User: How can an antibody grip a helical surface where greasy side chains lie among charged and polar ones, which are costly to strip of water? The target is osmotically-inducible protein Y from Pseudoxanthomonas helianthi, possibly just one domain of it.

Target: MPQKDSEQPLDDSMITTKVKAEMLAAKDVPGTKIEVKTVNGVVSLTGDVRSQAEADRAAEVARKVKGVANVDASGLKVVPDAGEMPKK

Starting antibody Fv: VH: EVQLQQSGAELVKPGASVKLSCKASGYTFLVSIIYWVKQRPGQGPEWIGEIIPIDDHTKFNEKFKSKATLTVDKSSSTAYIQLSSLTSEDSAVYYCSSISVTDDTDWAFYYWGQGTTLTVSS VL: DVVMTQTPKFLLVSAGDRVTITCKASQSVRDLLAWYQQKPGQSPKLLIYYASNRHTGVPDRFTGSGYGTDFTFTISAVQAEDLAVYFCQQLMYLPFTFGGGTKLEIK

Predicted structure:
């Protein structure tokens, strides 16, 4: 079974949209700096965060979205001087 | 209430490029998915690709990957398709379509623009 | 690409007739199938999603059924305003392919 190709590309696109929207709405998450990809309900987060606490919060936001089977936050890198605050 | 308003008909010469627009209103553009569809007379529609306005991510039908470029302008809630190296095979009606991604409900509704007729002629 | 084979290509019927249109997928698309109506000069309008769910405001005479590869769309008693092209679309695999369409005319 190919694990690279989505077997639910419409659902994956809807999940990506909702996860990204929730991250941009979350005050403690630098949503504009986090890339979101979804394959078969597995959400992969990549990008820079200011702390492990921000990384954990980003993963939690993603996990709460309906249809998410798992979250892979291993692509989040802690850069203590990220510099840019999340928008509203 | 919900509208996808597409730009007007285009008449262009072979080899040119064209950019067609699709302006959304009546719903939250950023939490949607925008599809583009090509329809020639007497043929079934063809799905070109999608763009997710919130992060500009795109997916394409491989047939159109080198032909079409999808973009959005978030501030004006407008999606664009640019078609390059035009030939007579690109003459068609082009539709934008949107799926609203809100709450925990499944998608239950596509919105469709009125279509833009593109004619490529010498 | 998943090929959607839609039959028939053309129907000429009388008002009140029952119409049946089929779409067959080249591989299973589960229930991720939509049916559209496109009246002359208009954009497509969604009628049925997830194979059998009527979209809001769609009259009861329009029904859909099927799962996997074989899908059926039915108009139980055709009315004059049903003159249109009907087509299916699978939403399981990229690219999200359409059937070739069925032109419905009423005498």
């Amino acid at each position: 079974m190919p694990q690279k190709d989505s077997e639910q590309p419409l659902d994956d696109s809807m999940i990506t949209t909702k996860v990204k929207a929730e991250m941009l709405a979350a005050k403690d998450v630098p949503g504009t700096k986090i890339e979101v990809k979804t394959v078969n309900g597995v959400v992969s987060l990549t990008g820079d965060v200011r702390s492990q606490a921000e990384a954990d919060r980003a993963a939690e936001v993603a996990r709460k979205v309906k249809g998410v089977a798992n979250v892979d936050a291993s692509g989040l890198k802690v850069v203590p001087d990220a510099g840019e605050m999340p928008k509203k | 209430e919900v509208q996808l308003q597409q730009s007007g008909a285009e008449l262009v010469k072979p080899g040119a490029s064209v950019k067609l627009s699709c302006k959304a209103s009546g719903y939250t553009f950023l939490v949607s998915i925008i599809y583009w569809v090509k329809q020639r007379p007497g043929q079934g529609p063809e799905w070109i690709g999608e763009i997710i306005p919130i992060d500009d991510h795109t997916k394409f039908n491989e047939k159109f990957k080198s032909k079409a470029t999808l973009t959005v302008d978030k501030s004006s809630s407008t999606a664009y398709i640019q078609l390059s190296s035009l030939t007579s095979e690109d003459s068609a009606v082009y539709y934008c379509s949107s799926i609203s991604v809100t709450d925990d409900t499944d998608w239950a509704f596509y919105y469709w623009g009125q279509g833009t007729t593109l004619t490529v002629s010498s | 690409d998943v090929v959607m084979t839609q039959t028939p290509k053309f129907l000429l019927v009388s008002a009140g007739d029952r119409v049946t249109i089929t779409c067959k997928a080249s591989q299973s698309v589960r229930d991720l199938l939509a049916w559209y109506q496109q009246k002359p000069g208009q954009s497509p309008k969604l009628l049925i999603y997830y194979a059998s769910n009527r979209h809001t405001g769609v009259p009861d005479r329009f029904t859909g059924s099927g799962y996997g590869t074989d899908f059926t769309f039915t108009i139980s008693a055709v009315q004059a305003e049903d003159l249109a092209v009907y087509f299916c679309q699978q939403l399981m695999y990229l690219p999200f392919t359409f059937g070739g369409g069925t032109k419905l005319e009423i005498k």

Expert: It must cover the nonpolar atoms while leaving polar groups either water or a partner. All structures and binding effects here are computed, and none has been tested experimentally. Numbering is sequential along each chain, rather than by an antibody scheme. Each variant is compared with the reference, the best design so far.

User: What does heavy-chain p.Trp107Phe do?

Expert: This CDR-H3 tryptophan lies against target Leu10 and Met14. Predicted affinity rises, and the variant becomes the reference. Phenylalanine keeps only the Leu10 contact, but heavy-chain Ala108 now reaches that leucine too, suggesting that a smaller ring lets the loop settle closer.

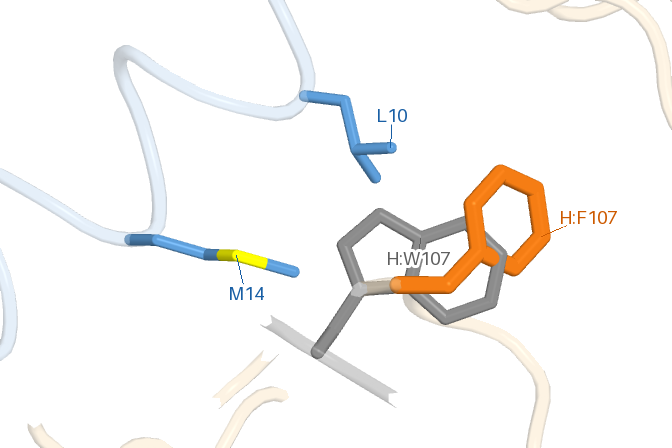
Heavy-chain p.Trp107Phe by target Leu10 and Met14, with the old side chain gray, the new orange and the target blue. Throughout, dashed lines are the polar contacts of just the one model drawn; the text goes by what most predictions agree on, which may be fewer bonds.

User: And heavy-chain p.Glu50Val + p.Thr105Met?

Expert: Glu50 in CDR-H2 hydrogen-bonds to target Ser13, while Thr105 in CDR-H3 touches target Met14. The variant is far less likely to bind, by the model, and is dropped. No reliable pose emerges. Valine cannot make that hydrogen bond, though either substitution could be responsible.

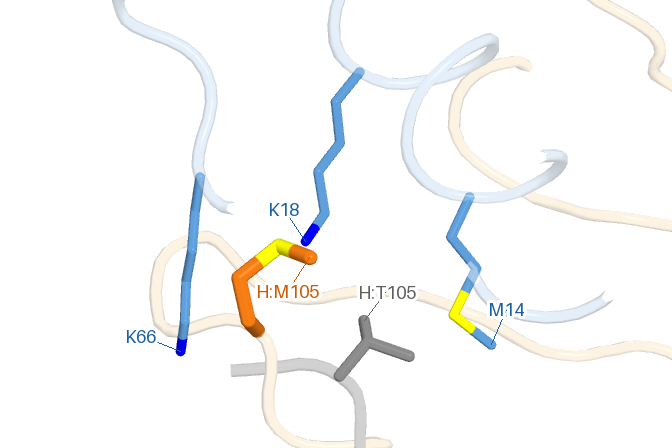
Heavy-chain p.Thr105Met, overlaid on the reference pose, with target Met14, Lys18 and Lys66.

User: What about heavy-chain p.Ile33Ser with light-chain p.Tyr93Asn + p.Phe96Leu?

Expert: Ile33 in CDR-H1 covers target Ser13 and Met14. In CDR-L3, Tyr93 grazes target Ser6, Glu7 and Pro9, and Phe96 rests on target Pro9 and Leu10. The set is predicted to impair binding severely, so the reference stays. The model cannot place this antibody confidently, perhaps because three smaller side chains remove too much packing surface.

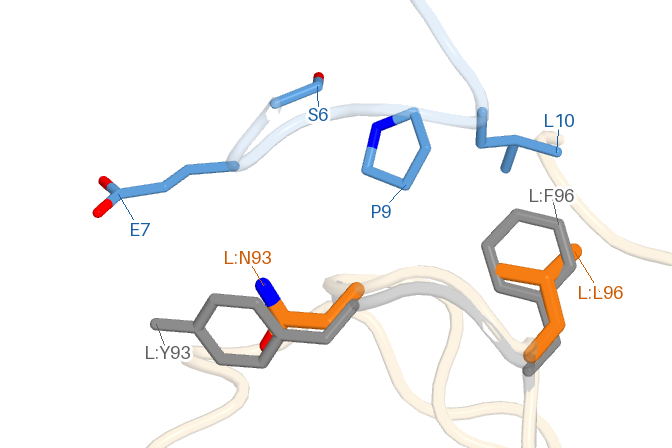
Light-chain p.Tyr93Asn + p.Phe96Leu, overlaid on the reference pose, with target Ser6, Glu7, Pro9 and Leu10.

User: How does heavy-chain p.Thr105Ser fare with light-chain p.Leu32Tyr + p.Met92Gly?

Expert: The threonine touches target Met14. Leu32 in CDR-L1 brushes target Glu7, against which Met92 in CDR-L3 lies. Together they are predicted to improve binding, and all three are carried forward. The tyrosine hydrogen-bonds to target Asp11, while the serine and glycine make only faint contacts. Heavy-chain Asp106 gains a salt bridge to target Lys66, although heavy-chain Phe107 and Ala108 leave target Leu10. Giving the aspartate a hydroxyl partner plausibly helps, but that effect is not isolated.

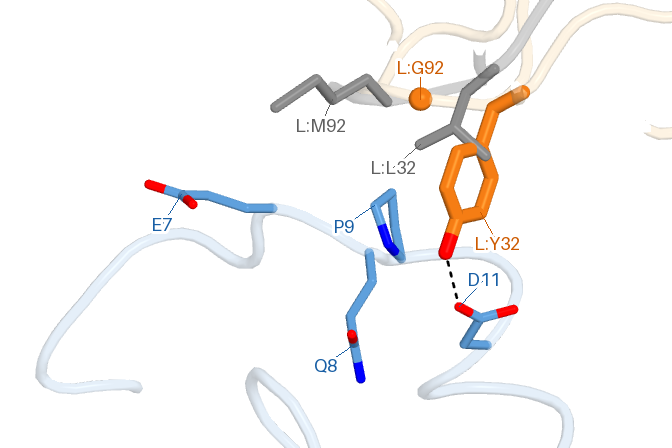
Light-chain p.Leu32Tyr + p.Met92Gly with target Glu7, Gln8, Pro9 and Asp11.

User: Consider heavy-chain p.Val31Arg + p.Tyr110Glu with light-chain p.Leu91Tyr.

Expert: Val31 in CDR-H1 skims target Thr17 and Ala21. Target Leu10 meets Tyr110 of CDR-H3 lightly and Leu91 of CDR-L3 fully. Predicted affinity is about level, and the reference stands. The arginine pairs with target Glu22, the new tyrosine keeps target Leu10, and the glutamate has no steady partner. Gains and losses may cancel.

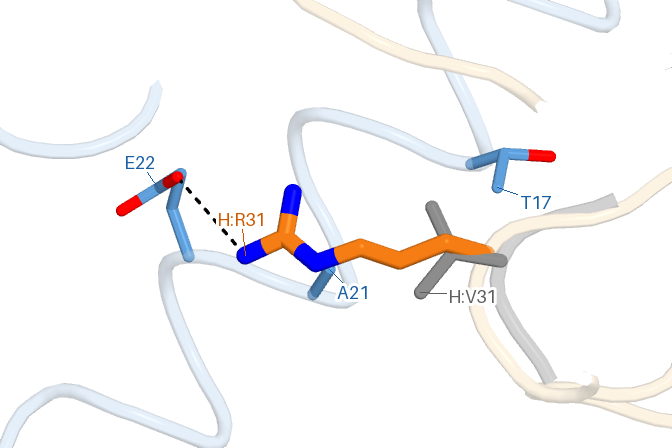
Heavy-chain p.Val31Arg with target Thr17, Ala21 and Glu22.

User: What happens with light-chain p.Arg30Ser + p.Gly92Met?

Expert: Arg30 in CDR-L1 hydrogen-bonds to the backbone of target Glu7, and the glycine grazes target Glu7 through Pro9. Predicted affinity falls sharply, and neither is kept. Methionine regains its old contact, but the hydrogen bond disappears and light-chain Tyr93 no longer rests on target Glu7. The lost bond, the added bulk or both may unsettle this edge.

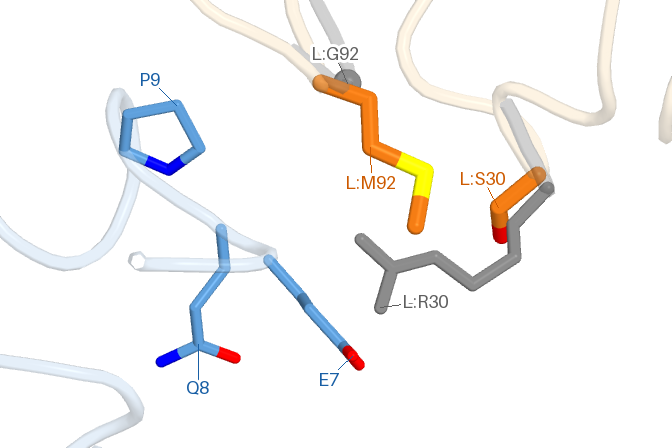
Light-chain p.Arg30Ser + p.Gly92Met with target Glu7, Gln8 and Pro9.

User: And heavy-chain p.Ser105Val alone?

Expert: The serine just reaches target Lys18. The substitution is predicted to be harmless, but is not adopted. Valine leans on target Met14 and Lys18, so extra contact here apparently adds little.

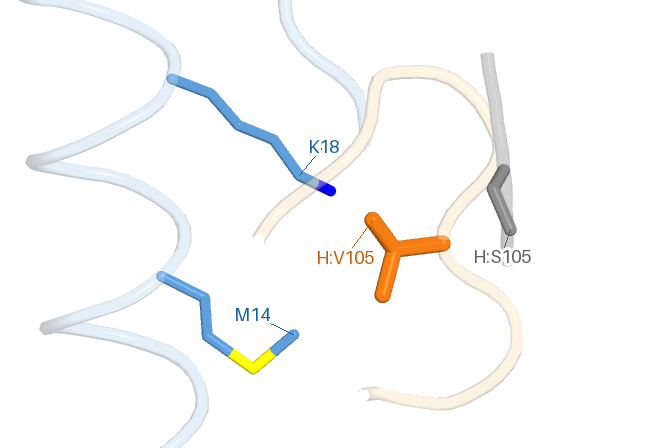
Heavy-chain p.Ser105Val with target Met14 and Lys18.

User: What of light-chain p.Leu94Glu + p.Phe96Tyr?

Expert: Both CDR-L3 residues sit against target Pro9, and the phenylalanine also meets target Leu10. The pair is inferior by the score and is set aside. Both still touch the proline, and tyrosine hydrogen-bonds to the Leu10 backbone, but the salt bridge to target Lys66 is lost. A carboxylate beside the nonpolar proline ring may be costly.

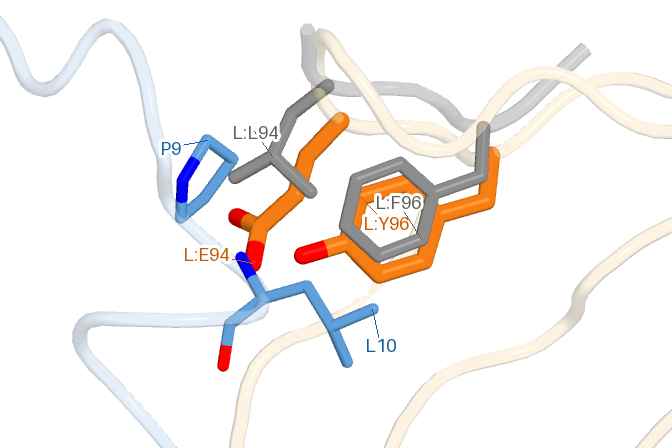
Light-chain p.Leu94Glu + p.Phe96Tyr with target Pro9 and Leu10.

User: How about light-chain p.Leu94Phe?

Expert: Replacing that same leucine on target Pro9 is predicted to be harmful, so leucine stays. The ring still meets the proline, but heavy-chain Lys59 loses its hydrogen bond to target Ser13. The extra bulk may disturb this neighboring interaction.

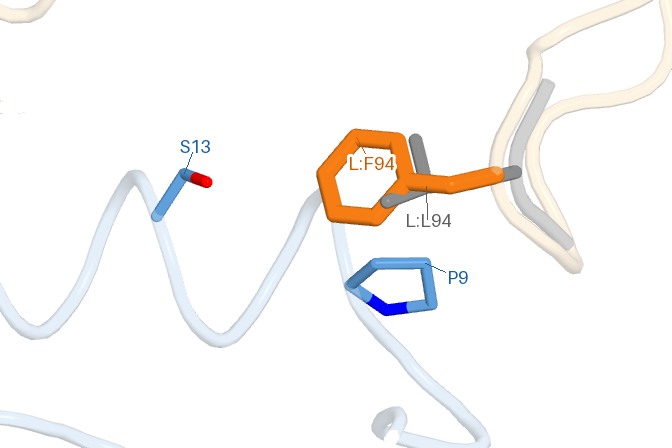
Light-chain p.Leu94Phe with target Pro9 and Ser13.

User: Take heavy-chain p.Tyr110Val with light-chain p.Gly92Ile.

Expert: The tyrosine brushes target Leu10, and the glycine target Glu7 through Pro9. By the model, this variant is less likely to bind, and it is discarded. Neither newcomer makes substantial contact, and light-chain Arg30 and Tyr93 lose their hold on target Glu7. As with methionine, a side chain in place of glycine may push the target's loop away.

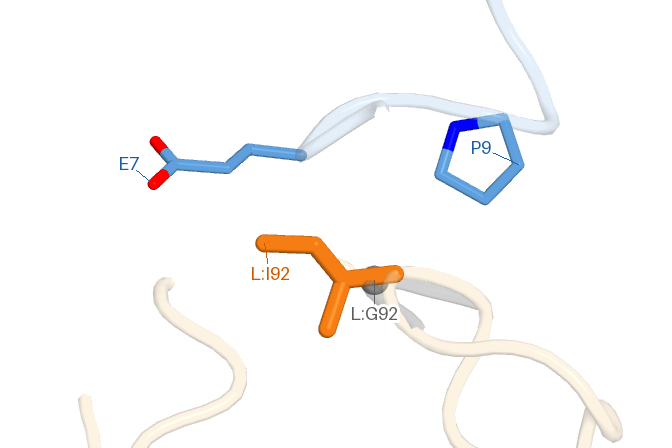
Light-chain p.Gly92Ile with target Glu7 and Pro9.

User: What follows from heavy-chain p.Glu50Asp + p.Asp103Glu with light-chain p.Leu91Gly?

Expert: The original glutamate bonds to target Ser13, Asp103 in CDR-H3 sits near the like charge of target Glu22, and the leucine covers target Leu10. The result is far inferior by the score, leaving the reference unchanged. Without a trustworthy pose, the cause is uncertain: aspartate may fall short of the serine, and glycine may leave a cavity.

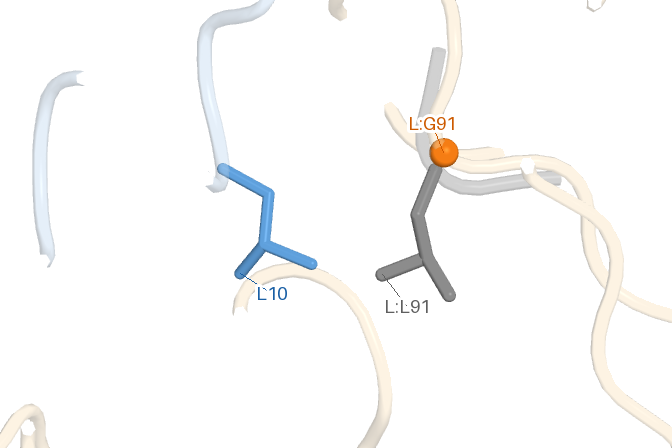
Light-chain p.Leu91Gly, overlaid on the reference pose, with target Leu10.

User: And heavy-chain p.Ile33His?

Expert: The isoleucine lies over target Ser13 and Met14. Histidine is predicted to impair binding and is not retained. It adds a hydrogen bond to target Thr17, and heavy-chain Asp55 pairs with target Lys20, yet heavy-chain Glu50 and Lys59 both lose their bonds to target Ser13. Those bonds seem to outweigh the additions.

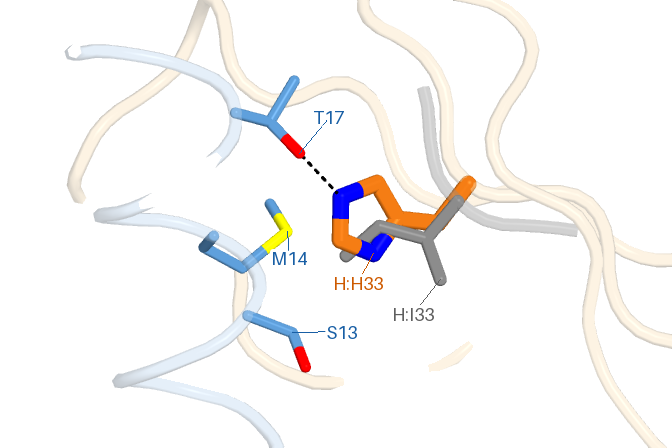
Heavy-chain p.Ile33His with target Ser13, Met14 and Thr17.

User: What does light-chain p.Leu91Gln + p.Tyr93His do?

Expert: The leucine contacts target Leu10, and the tyrosine target Glu7. This pair is predicted to be helpful and becomes the reference. Glutamine preserves the leucine's contact, histidine only skims target Ser6, Glu7 and Pro9, and light-chain Arg30 loses its backbone bond. These contacts do not explain the gain.

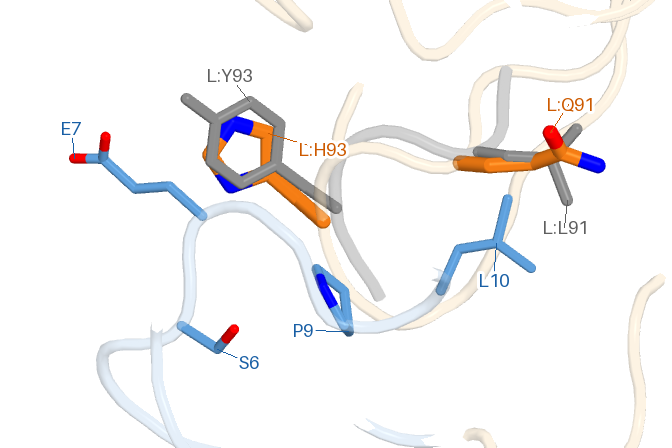
Light-chain p.Leu91Gln + p.Tyr93His with target Ser6, Glu7, Pro9 and Leu10.

User: Consider heavy-chain p.Ile99Leu with light-chain p.Leu94Ile + p.Phe96Tyr.

Expert: Ile99 in CDR-H3 meets target Met14, while the light-chain pair covers target Pro9 and Leu10. Predicted affinity hardly moves, so the reference holds. The packing survives, and tyrosine again bonds to the target backbone. Its tolerance here hints that glutamate was the trouble in the earlier pairing.

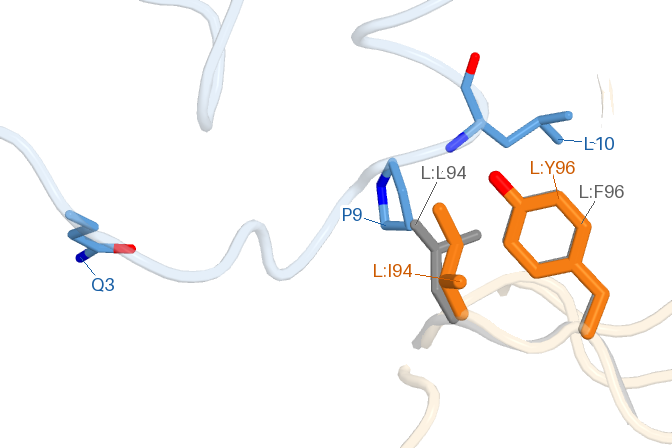
Light-chain p.Leu94Ile + p.Phe96Tyr with target Gln3, Pro9 and Leu10.

User: What about heavy-chain p.Ile34Leu with light-chain p.Arg30Asn + p.Gln91Val?

Expert: Ile34 in CDR-H1 has no stable target contact, the arginine grazes target Glu7 and Gln8, and the glutamine rests on target Leu10. Predicted affinity falls steeply, and the set is rejected. Valine still touches that leucine and asparagine still brushes Glu7, so the contacts leave the loss unexplained.

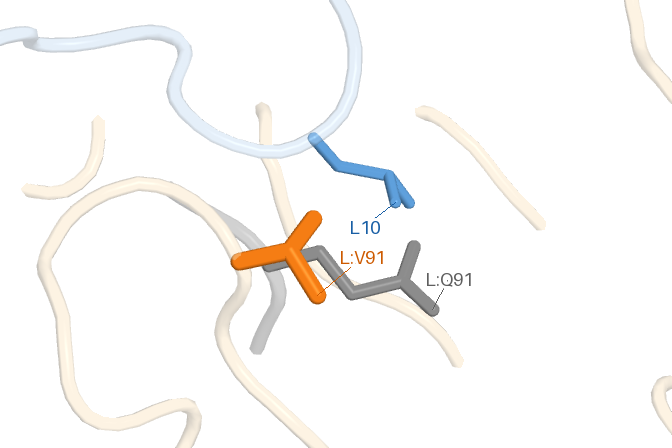
Light-chain p.Gln91Val with target Leu10.

User: And light-chain p.Asp31Asn?

Expert: This CDR-L1 aspartate makes no lasting contact with the target. The variant is equivalent by the score, and the reference remains. Asparagine finds no partner either, so the charge probably matters little.

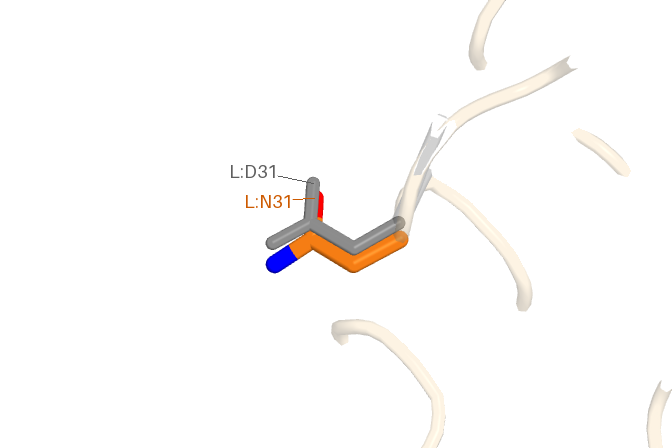
Light-chain p.Asp31Asn, with no target residue near enough to draw.

User: Which design is best overall?

Expert: It carries heavy-chain p.Thr105Ser + p.Trp107Phe and light-chain p.Leu32Tyr + p.Leu91Gln + p.Met92Gly + p.Tyr93His. By the model, it is far more likely to bind than the start, and its interface is confidently predicted.

Final design: VH: EVQLQQSGAELVKPGASVKLSCKASGYTFLVSIIYWVKQRPGQGPEWIGEIIPIDDHTKFNEKFKSKATLTVDKSSSTAYIQLSSLTSEDSAVYYCSSISVTDDSDFAFYYWGQGTTLTVSS VL: DVVMTQTPKFLLVSAGDRVTITCKASQSVRDYLAWYQQKPGQSPKLLIYYASNRHTGVPDRFTGSGYGTDFTFTISAVQAEDLAVYFCQQQGHLPFTFGGGTKLEIK

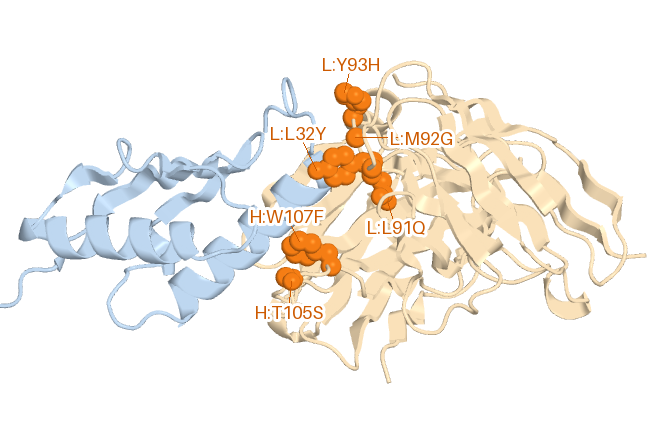
The final complex, with the target pale blue, the binder pale orange and side chains differing from the start as orange spheres.

User: What does this target want from a binder?

Expert: The predictions favor nonpolar cover for target Met14 from heavy-chain Ile33, Ile99, Val101 and Phe107, where phenylalanine outdoes tryptophan. Heavy-chain Ile54, never varied, covers target Lys20, Ala21 and Leu24. Target Pro9 and Leu10 appear to suit an aliphatic residue at light-chain 94, an aromatic at 96, and glutamine, leucine or tyrosine at 91.

Among polar contacts, they favor keeping heavy-chain Glu50 and Lys59 on target Ser13, and light-chain Tyr32 and Tyr50 on target Asp11.

They disfavor histidine at heavy-chain 33 and phenylalanine at light-chain 94, both of which cost hydrogen bonds to target Ser13. Less certainly, since these came in combinations, they argue against replacing light-chain Arg30, enlarging light-chain Gly92, or giving that chain glycine or valine at 91 or glutamate at 94. Added contacts alone do not ensure higher predicted affinity.